A phenylalanine on a strand of the ribosomal protein S18 acetylase RimI offers a binder two things at once: an aromatic ring to lean against and a backbone open to hydrogen bonding.

Target sequence: MSVVIRPHGIDDVEAVAKVHVETWRETYRGLMPDELLDSPDMVENRRRMWTSLLTPENRRDYSSAIADQDGTVVGIALSGPSPGDERGSDRHLFVLYTYSAIHGSGVGQRLLDAVVNLEERTSLWVADPNPRARAFYRRNGFTCDGEVKTDEYDGVREVRMVRERPDASVH

Starting minibinder, 82 residues: SEELERLVELVKRNPKLRRLFEYLYRFFGSPEVVEAALRRLLEHVRRRMARDGEGRLSVNEEDERFVAELVRRMASSSYGWY

A model of the two together, with the target as the first chain:
Amino acid sequence: MSVVIRPHGIDDVEAVAKVHVETWRETYRGLMPDELLDSPDMVENRRRMWTSLLTPENRRDYSSAIADQDGTVVGIALSGPSPGDERGSDRHLFVLYTYSAIHGSGVGQRLLDAVVNLEERTSLWVADPNPRARAFYRRNGFTCDGEVKTDEYDGVREVRMVRERPDASVH
Amino acid sequence: SEELERLVELVKRNPKLRRLFEYLYRFFGSPEVVEAALRRLLEHVRRRMARDGEGRLSVNEEDERFVAELVRRMASSSYGWY
């Protein structure tokens, strides 16, 4: 079986939205109230989101990727401008998911590399605890920078990780 | 509500808040998500005003930071989240 990494398109939106919600629910089960986690409008909200990312303006600023295994979406990734970054030079990794069945296959790495450029300072927030995700990001040069947040609405605790631009190496 | 409408006017006049809500709308493509975020901002502003003894609806730098974090959370982080 082969996995293709490619940008998402309009025909992918339904599948991507379902994968996004399914993997989000799996990740946060036990970390936020079930009523919030099982909200019935989640898939529709993600369908709208992944559709809006295909506008010409958003296509210019956001990078997406899906992992397509024989016509089935098995992973998703999304990066773009960091919210509230006045300089506009920093990137944020918004989404990186793969189904557990393909963990350890290198697909997560290929998705990350498809949406994040090593030349760009990149940040992300990862749920705490999530040791598997944090180990993955550490192998990819991300480090915790000490920022921690707990959302007042859903109670979820997250830690920020950052990967700096390569050192210029010359004084 | 009248208070929500007043808040919208304050947001429109604050360049940072306006840009954050514009970001949210571009990202989600949904007026309903924007309204939900405005209602969360209103609750935050009410709590801040009660804490500080303020009587008139206003927005400040603390509210700007609250919305920036809210937008980040709603737009999501990477592995295993929204």

That residue, target Phe94, meets the end of the binder's fourth helix and the loop beyond it, while binder helix 2 lies across target Met49, Tyr62 and Pro83. All structures and outcomes here are computed, not measured. Each step makes one or more swaps in the reference, the best binder so far.

## Step 1: Position 69

Changing glutamate 69 to asparagine, in helix 4, improves predicted binding and gives a new reference. Both side chains rest against target Lys149, but the amide adds a hydrogen bond. The binder also shifts, picking up packing with target Pro81, Pro83 and His92, which may contribute.

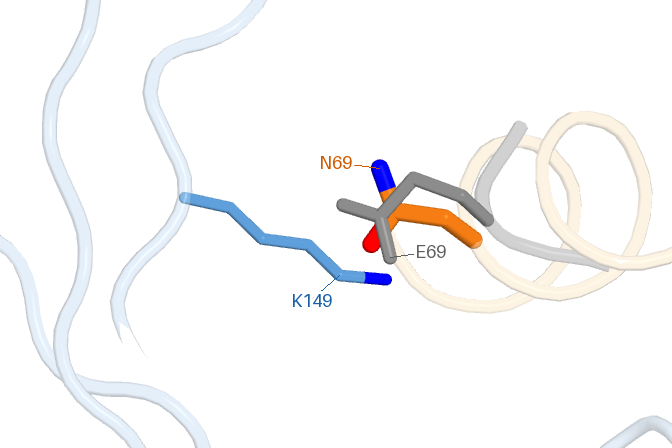
Glutamate 69 to asparagine beside target Lys149, with the old side chain gray, the new one orange and the target blue. Each close-up shows one of several predicted models, with close polar atoms joined by dashes; a bond that most other predictions lack is treated as absent in the text.

## Step 2: Position 27

Phenylalanine 27 to histidine, in helix 2, is predicted to be very harmful. Histidine hydrogen-bonds to target Tyr62 but gives up target Leu53 and Leu78. The pose moves, and binder Tyr23 loses its hold on that tyrosine. A polar ring probably suits this greasy patch poorly.

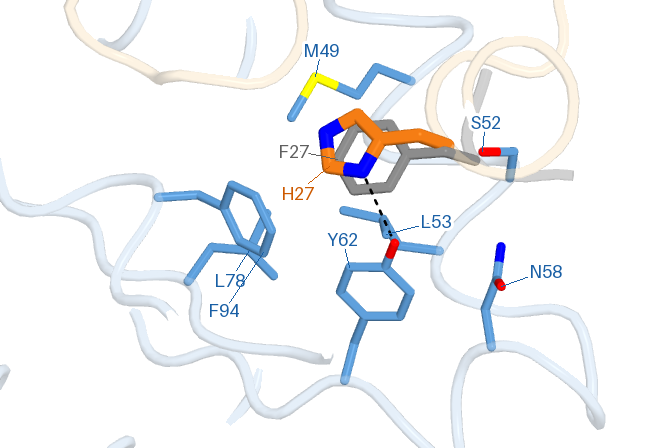
Phenylalanine 27 to histidine among target Met49, Leu53, Tyr62, Leu78 and Phe94.

## Step 3: Positions 19, 28 and 78

Arginine 19 to lysine, phenylalanine 28 to leucine and serine 78 to threonine together sharply reduce predicted binding. Of the original residues, only Phe28 makes substantial contact, with target Met49. The variant cannot be placed reliably, so no single swap can be blamed.

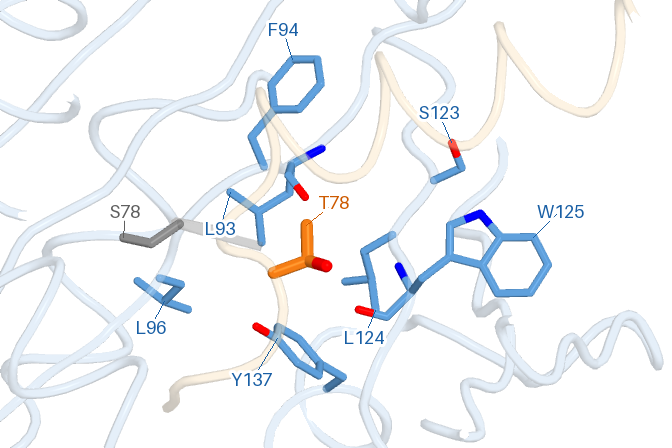
Serine 78 to threonine, overlaid on the reference pose, near target Phe94, Leu124 and Trp125.

## Step 4: Position 20

With leucine 20 to glutamine, the design is predicted to bind more weakly. This helix 2 leucine lies against target Pro83, which glutamine only grazes. The nonpolar proline ring likely prefers a hydrocarbon neighbor to an amide.

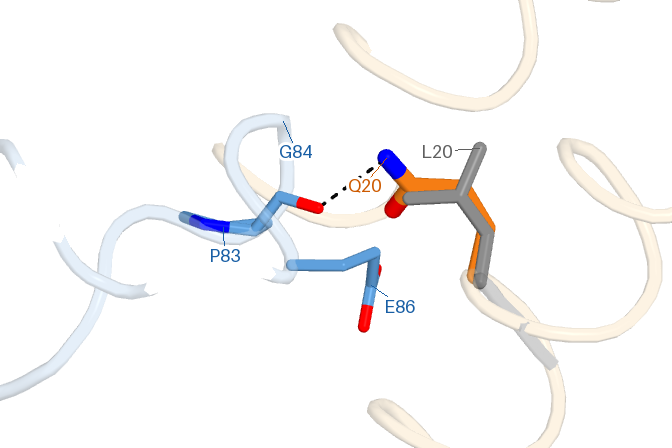
Leucine 20 to glutamine beside target Pro83, Gly84 and Glu86.

## Step 5: Position 78

Serine 78 to proline, in the binder's terminal loop, is expected to enhance affinity and is carried forward. Serine only brushes target Trp24, Met42 and Arg46, whereas proline nestles against these and Val21. Its ring supplies nonpolar surface and may also steady the loop.

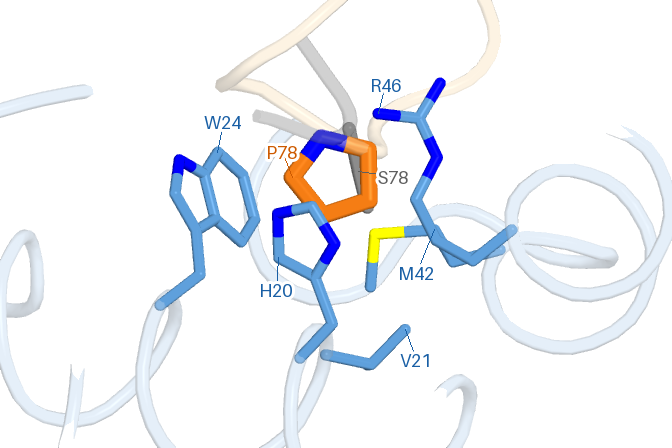
Serine 78 to proline among target His20, Val21, Trp24, Met42 and Arg46.

## Step 6: Positions 29, 66 and 82

Combining glycine 29 to serine, phenylalanine 66 to arginine and tyrosine 82 to leucine reduces predicted binding. Position 29 stays at the fringe of the interface, and the arginine gains a salt bridge to target Glu152. Leucine cannot keep the tyrosine's hydrogen bond to target Asn45, a plausible cost, though the effects are not separated.

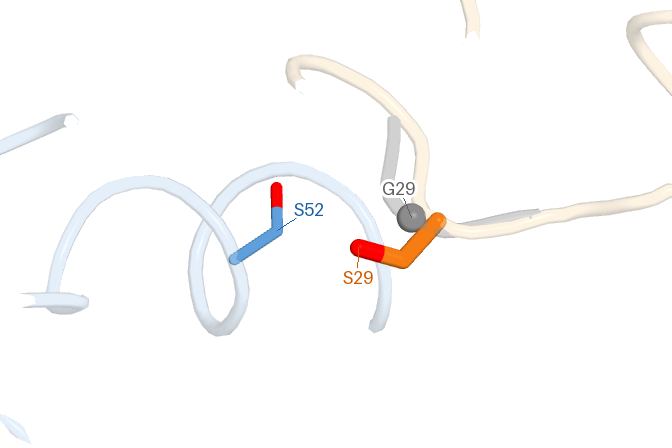
Glycine 29 to serine beside target Ser52.

## Step 7: Positions 16, 72 and 79

Lysine 16 to glutamate, arginine 72 to lysine and tyrosine 79 to glutamate are jointly expected to reduce affinity greatly. Position 16 leaves target Glu86, perhaps through repulsion. Position 72 loses its salt bridge to target Glu158 and its packing with His92 and Trp125. Position 79 keeps target Trp24 but releases Met32, Leu36, Tyr153 and Asp154. The binder shifts too, and any of these losses could matter.

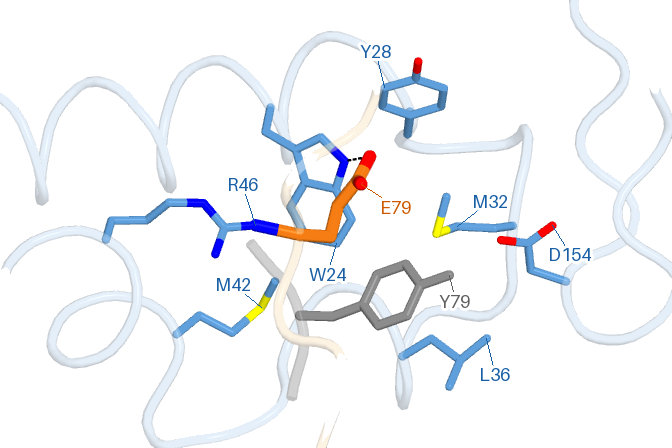
Tyrosine 79 to glutamate among target Trp24, Met32, Leu36, Arg46 and Asp154.

## Step 8: Position 75

Alanine 75 to isoleucine leaves predicted binding essentially unchanged, and the reference stands. Either residue in this helix 4 position touches target Phe94 and bonds through its backbone to target Arg46. The extra bulk fits but finds no new partner.

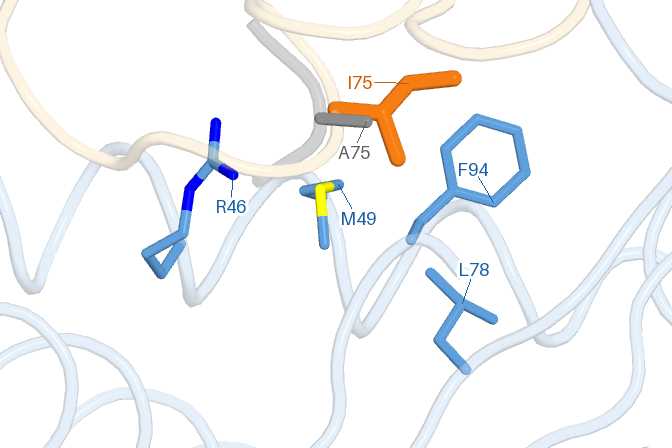
Alanine 75 to isoleucine near target Arg46, Met49 and Phe94.

## Step 9: Position 27

Phenylalanine 27 to valine is predicted to be harmless, although it is not adopted at this step. Valine keeps target Met49 and Tyr62 while losing Leu53 and Leu78. Histidine loses those leucines too, so its penalty more likely reflects polarity or the altered pose.

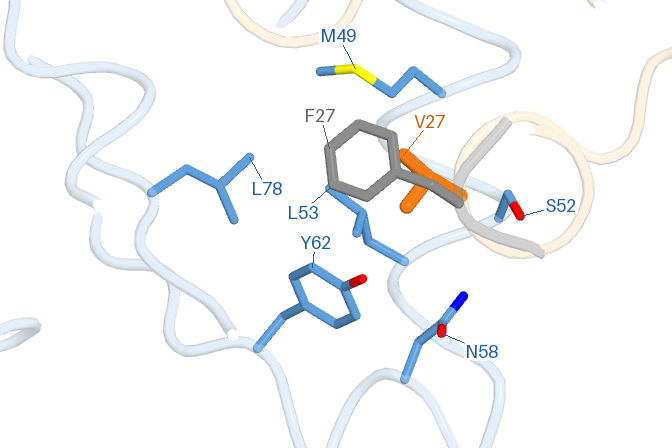
Phenylalanine 27 to valine among target Met49, Leu53, Tyr62 and Leu78.

## Step 10: Position 78

Predicted binding drops with proline 78 to phenylalanine. Proline's snug contacts give way to a glancing one with target Arg46, and neighboring binder Tyr79 loses packing with target Met32 and Asp154. Shape seems to count here as well as hydrophobicity.

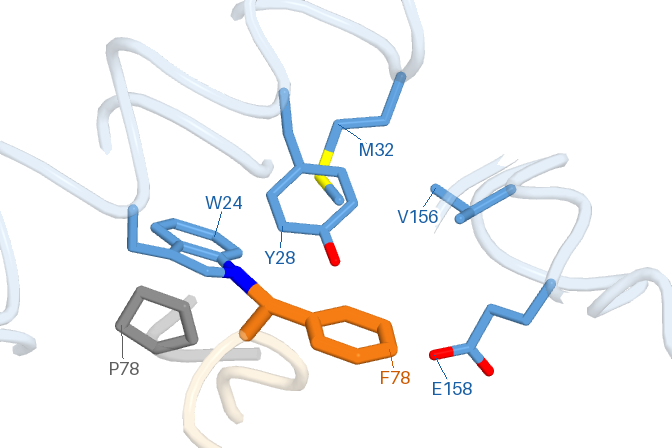
Proline 78 to phenylalanine, with the reference overlaid on the new pose, near target Trp24, Tyr28 and Met32.

## Step 11: Position 66

Phenylalanine 66 to histidine makes little difference to predicted binding. At this helix 4 position neither ring touches the target consistently, and the reference stays.

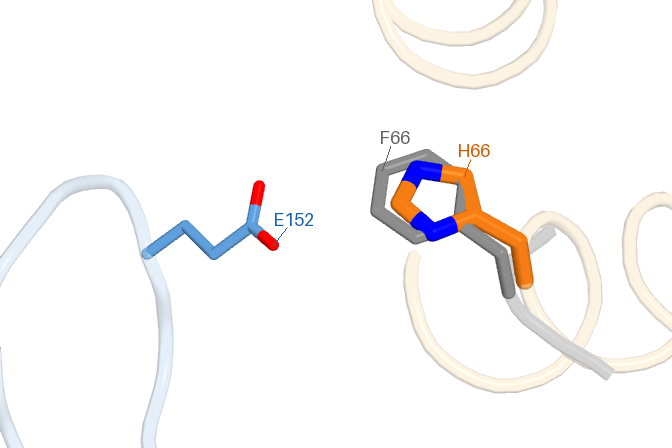
Phenylalanine 66 to histidine near target Glu152.

## Step 12: Positions 26, 32 and 73

With arginine 26 to glutamine, glutamate 32 to lysine and arginine 73 to glutamine, the design is predicted to bind far more weakly. In the reference, binder Arg26 pairs with target Glu57 and Asp61, binder Glu32 with target Arg48, and binder Arg73 with target Asp151, Asp154 and Glu158. No dependable pose emerges for the variant, plausibly because these charges are removed or reversed together.

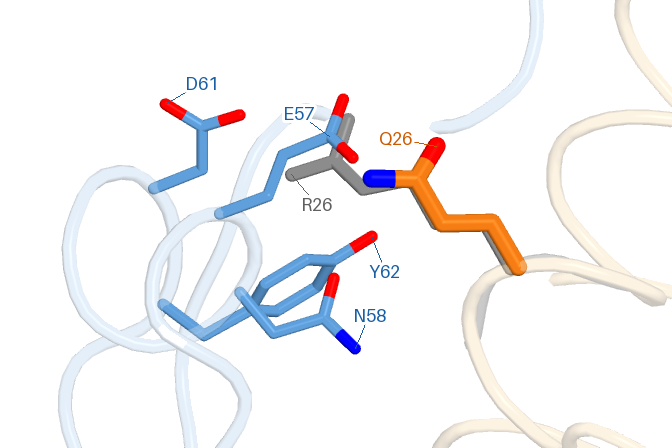
Arginine 26 to glutamine, overlaid on the reference pose, near target Glu57, Asn58 and Asp61.

## Step 13: Position 40

Arginine 40 to methionine, in helix 3, is predicted to be harmful. Arginine skims target Tyr153, and methionine has no lasting partner. So small a change in contact does not readily explain the result.

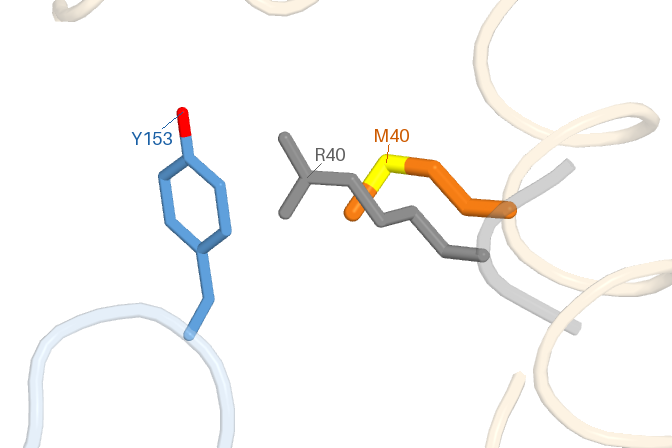
Arginine 40 to methionine near target Tyr153.

## Step 14: Position 28

Phenylalanine 28 to isoleucine strongly reduces predicted binding. The helix 2 ring presses against target Met49, while isoleucine misses it and scarcely reaches target Arg46 and Arg48. Aromatic rings pair well with methionine, and a shorter, branched chain apparently cannot substitute.

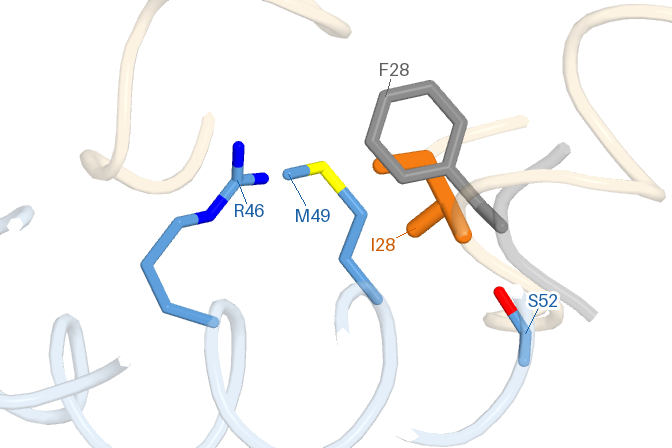
Phenylalanine 28 to isoleucine near target Arg46, Met49 and Ser52.

## Step 15: Position 66

Expected affinity is about the same after phenylalanine 66 to tyrosine, which is not kept. Like histidine, tyrosine finds no stable contact with the target.

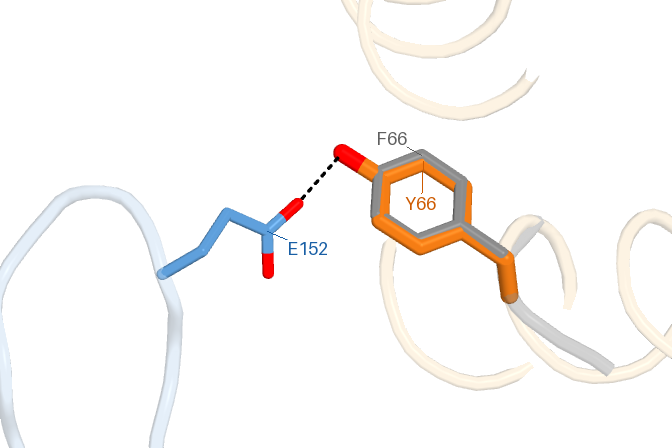
Phenylalanine 66 to tyrosine near target Glu152.

## Step 16: Positions 27, 69 and 75

Together, phenylalanine 27 to valine, asparagine 69 to aspartate and alanine 75 to isoleucine improve predicted binding, and all enter the reference. Valine holds target Met49 and Tyr62, aspartate adds a salt bridge to target Lys149, and isoleucine now reaches target Met49 as well as Phe94. The two hydrophobic swaps are neutral singly, so the gain may come from the new charge, from their fitting together, or both.

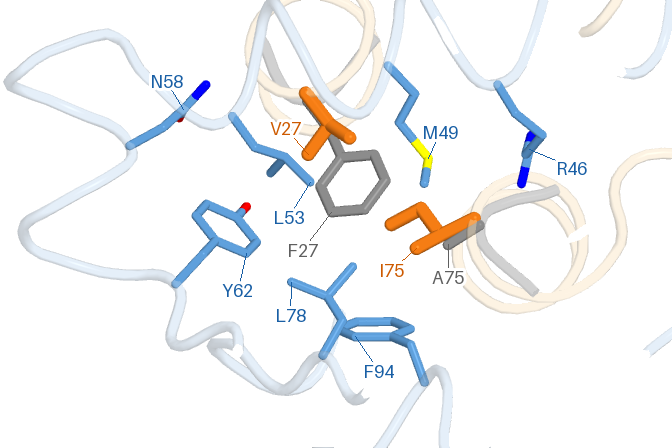
Phenylalanine 27 to valine and alanine 75 to isoleucine around target Met49, Tyr62 and Phe94.

## Step 17: Positions 49, 69 and 77

The binder swaps methionine 49 to arginine, aspartate 69 to asparagine and serine 77 to glutamine leave predicted binding about level and are not retained. Binder position 49 makes no steady contact either way. The salt bridge to target Lys149 disappears, while glutamine hydrogen-bonds to target Trp24 and binder Arg73 pairs with target Glu158. These changes may offset one another, or each may matter little.

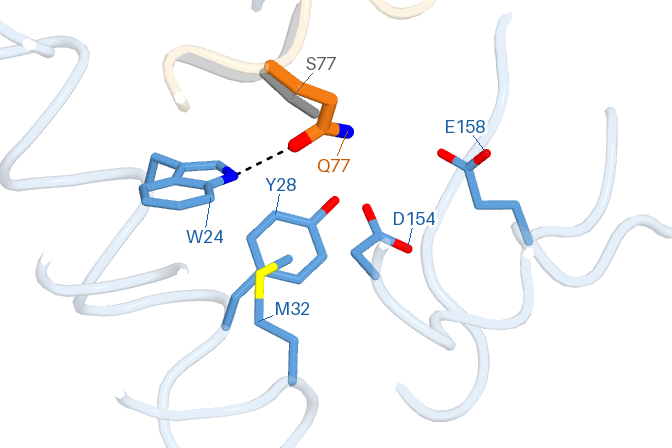
Serine 77 to glutamine near target Trp24, Asp154 and Glu158.

## What the target wants

The best design is the reference from step 16, which carries Val27, Asp69, Ile75 and Pro78 and is predicted to bind far more tightly than the start.

Its sequence: SEELERLVELVKRNPKLRRLFEYLYRVFGSPEVVEAALRRLLEHVRRRMARDGEGRLSVNEEDERFVADLVRRMISSPYGWY

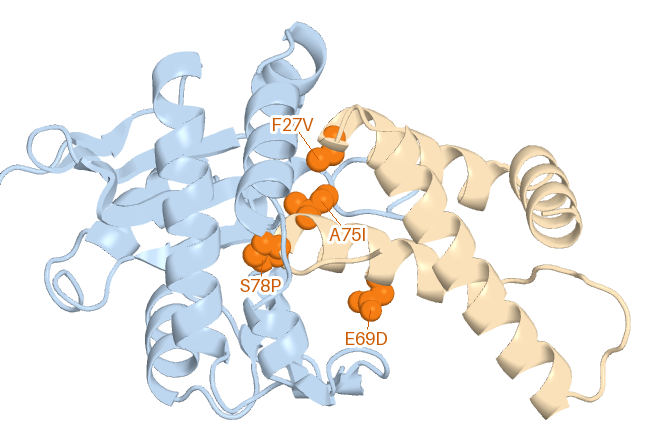
The final complex, with the target pale blue, the binder pale orange and side chains that differ from the start as orange spheres.

On binder helix 2, the predictions favor nonpolar cover: leucine at 20 for target Pro83, phenylalanine at 28 for target Met49, and valine or phenylalanine at 27, alongside the bond from binder Tyr23 to target Tyr62. Toward the binder's end, they favor compact proline at 78 beside target Trp24 and accommodate isoleucine at 75 over target Phe94. Binder Tyr79 and Tyr82 also look worth keeping, although they are changed only in groups.

Around this core, the predictions favor complementary charges, again judged from grouped swaps: binder Lys16, Arg26, Arg72 and Arg73 facing acidic target residues, and aspartate or neutral asparagine at 69 facing target Lys149. They also prefer arginine to methionine at 40, while position 66 accepts various rings. They argue against polar replacements at 20 and 27, isoleucine at 28, a bulky aromatic at 78, and removing several charge pairs at once.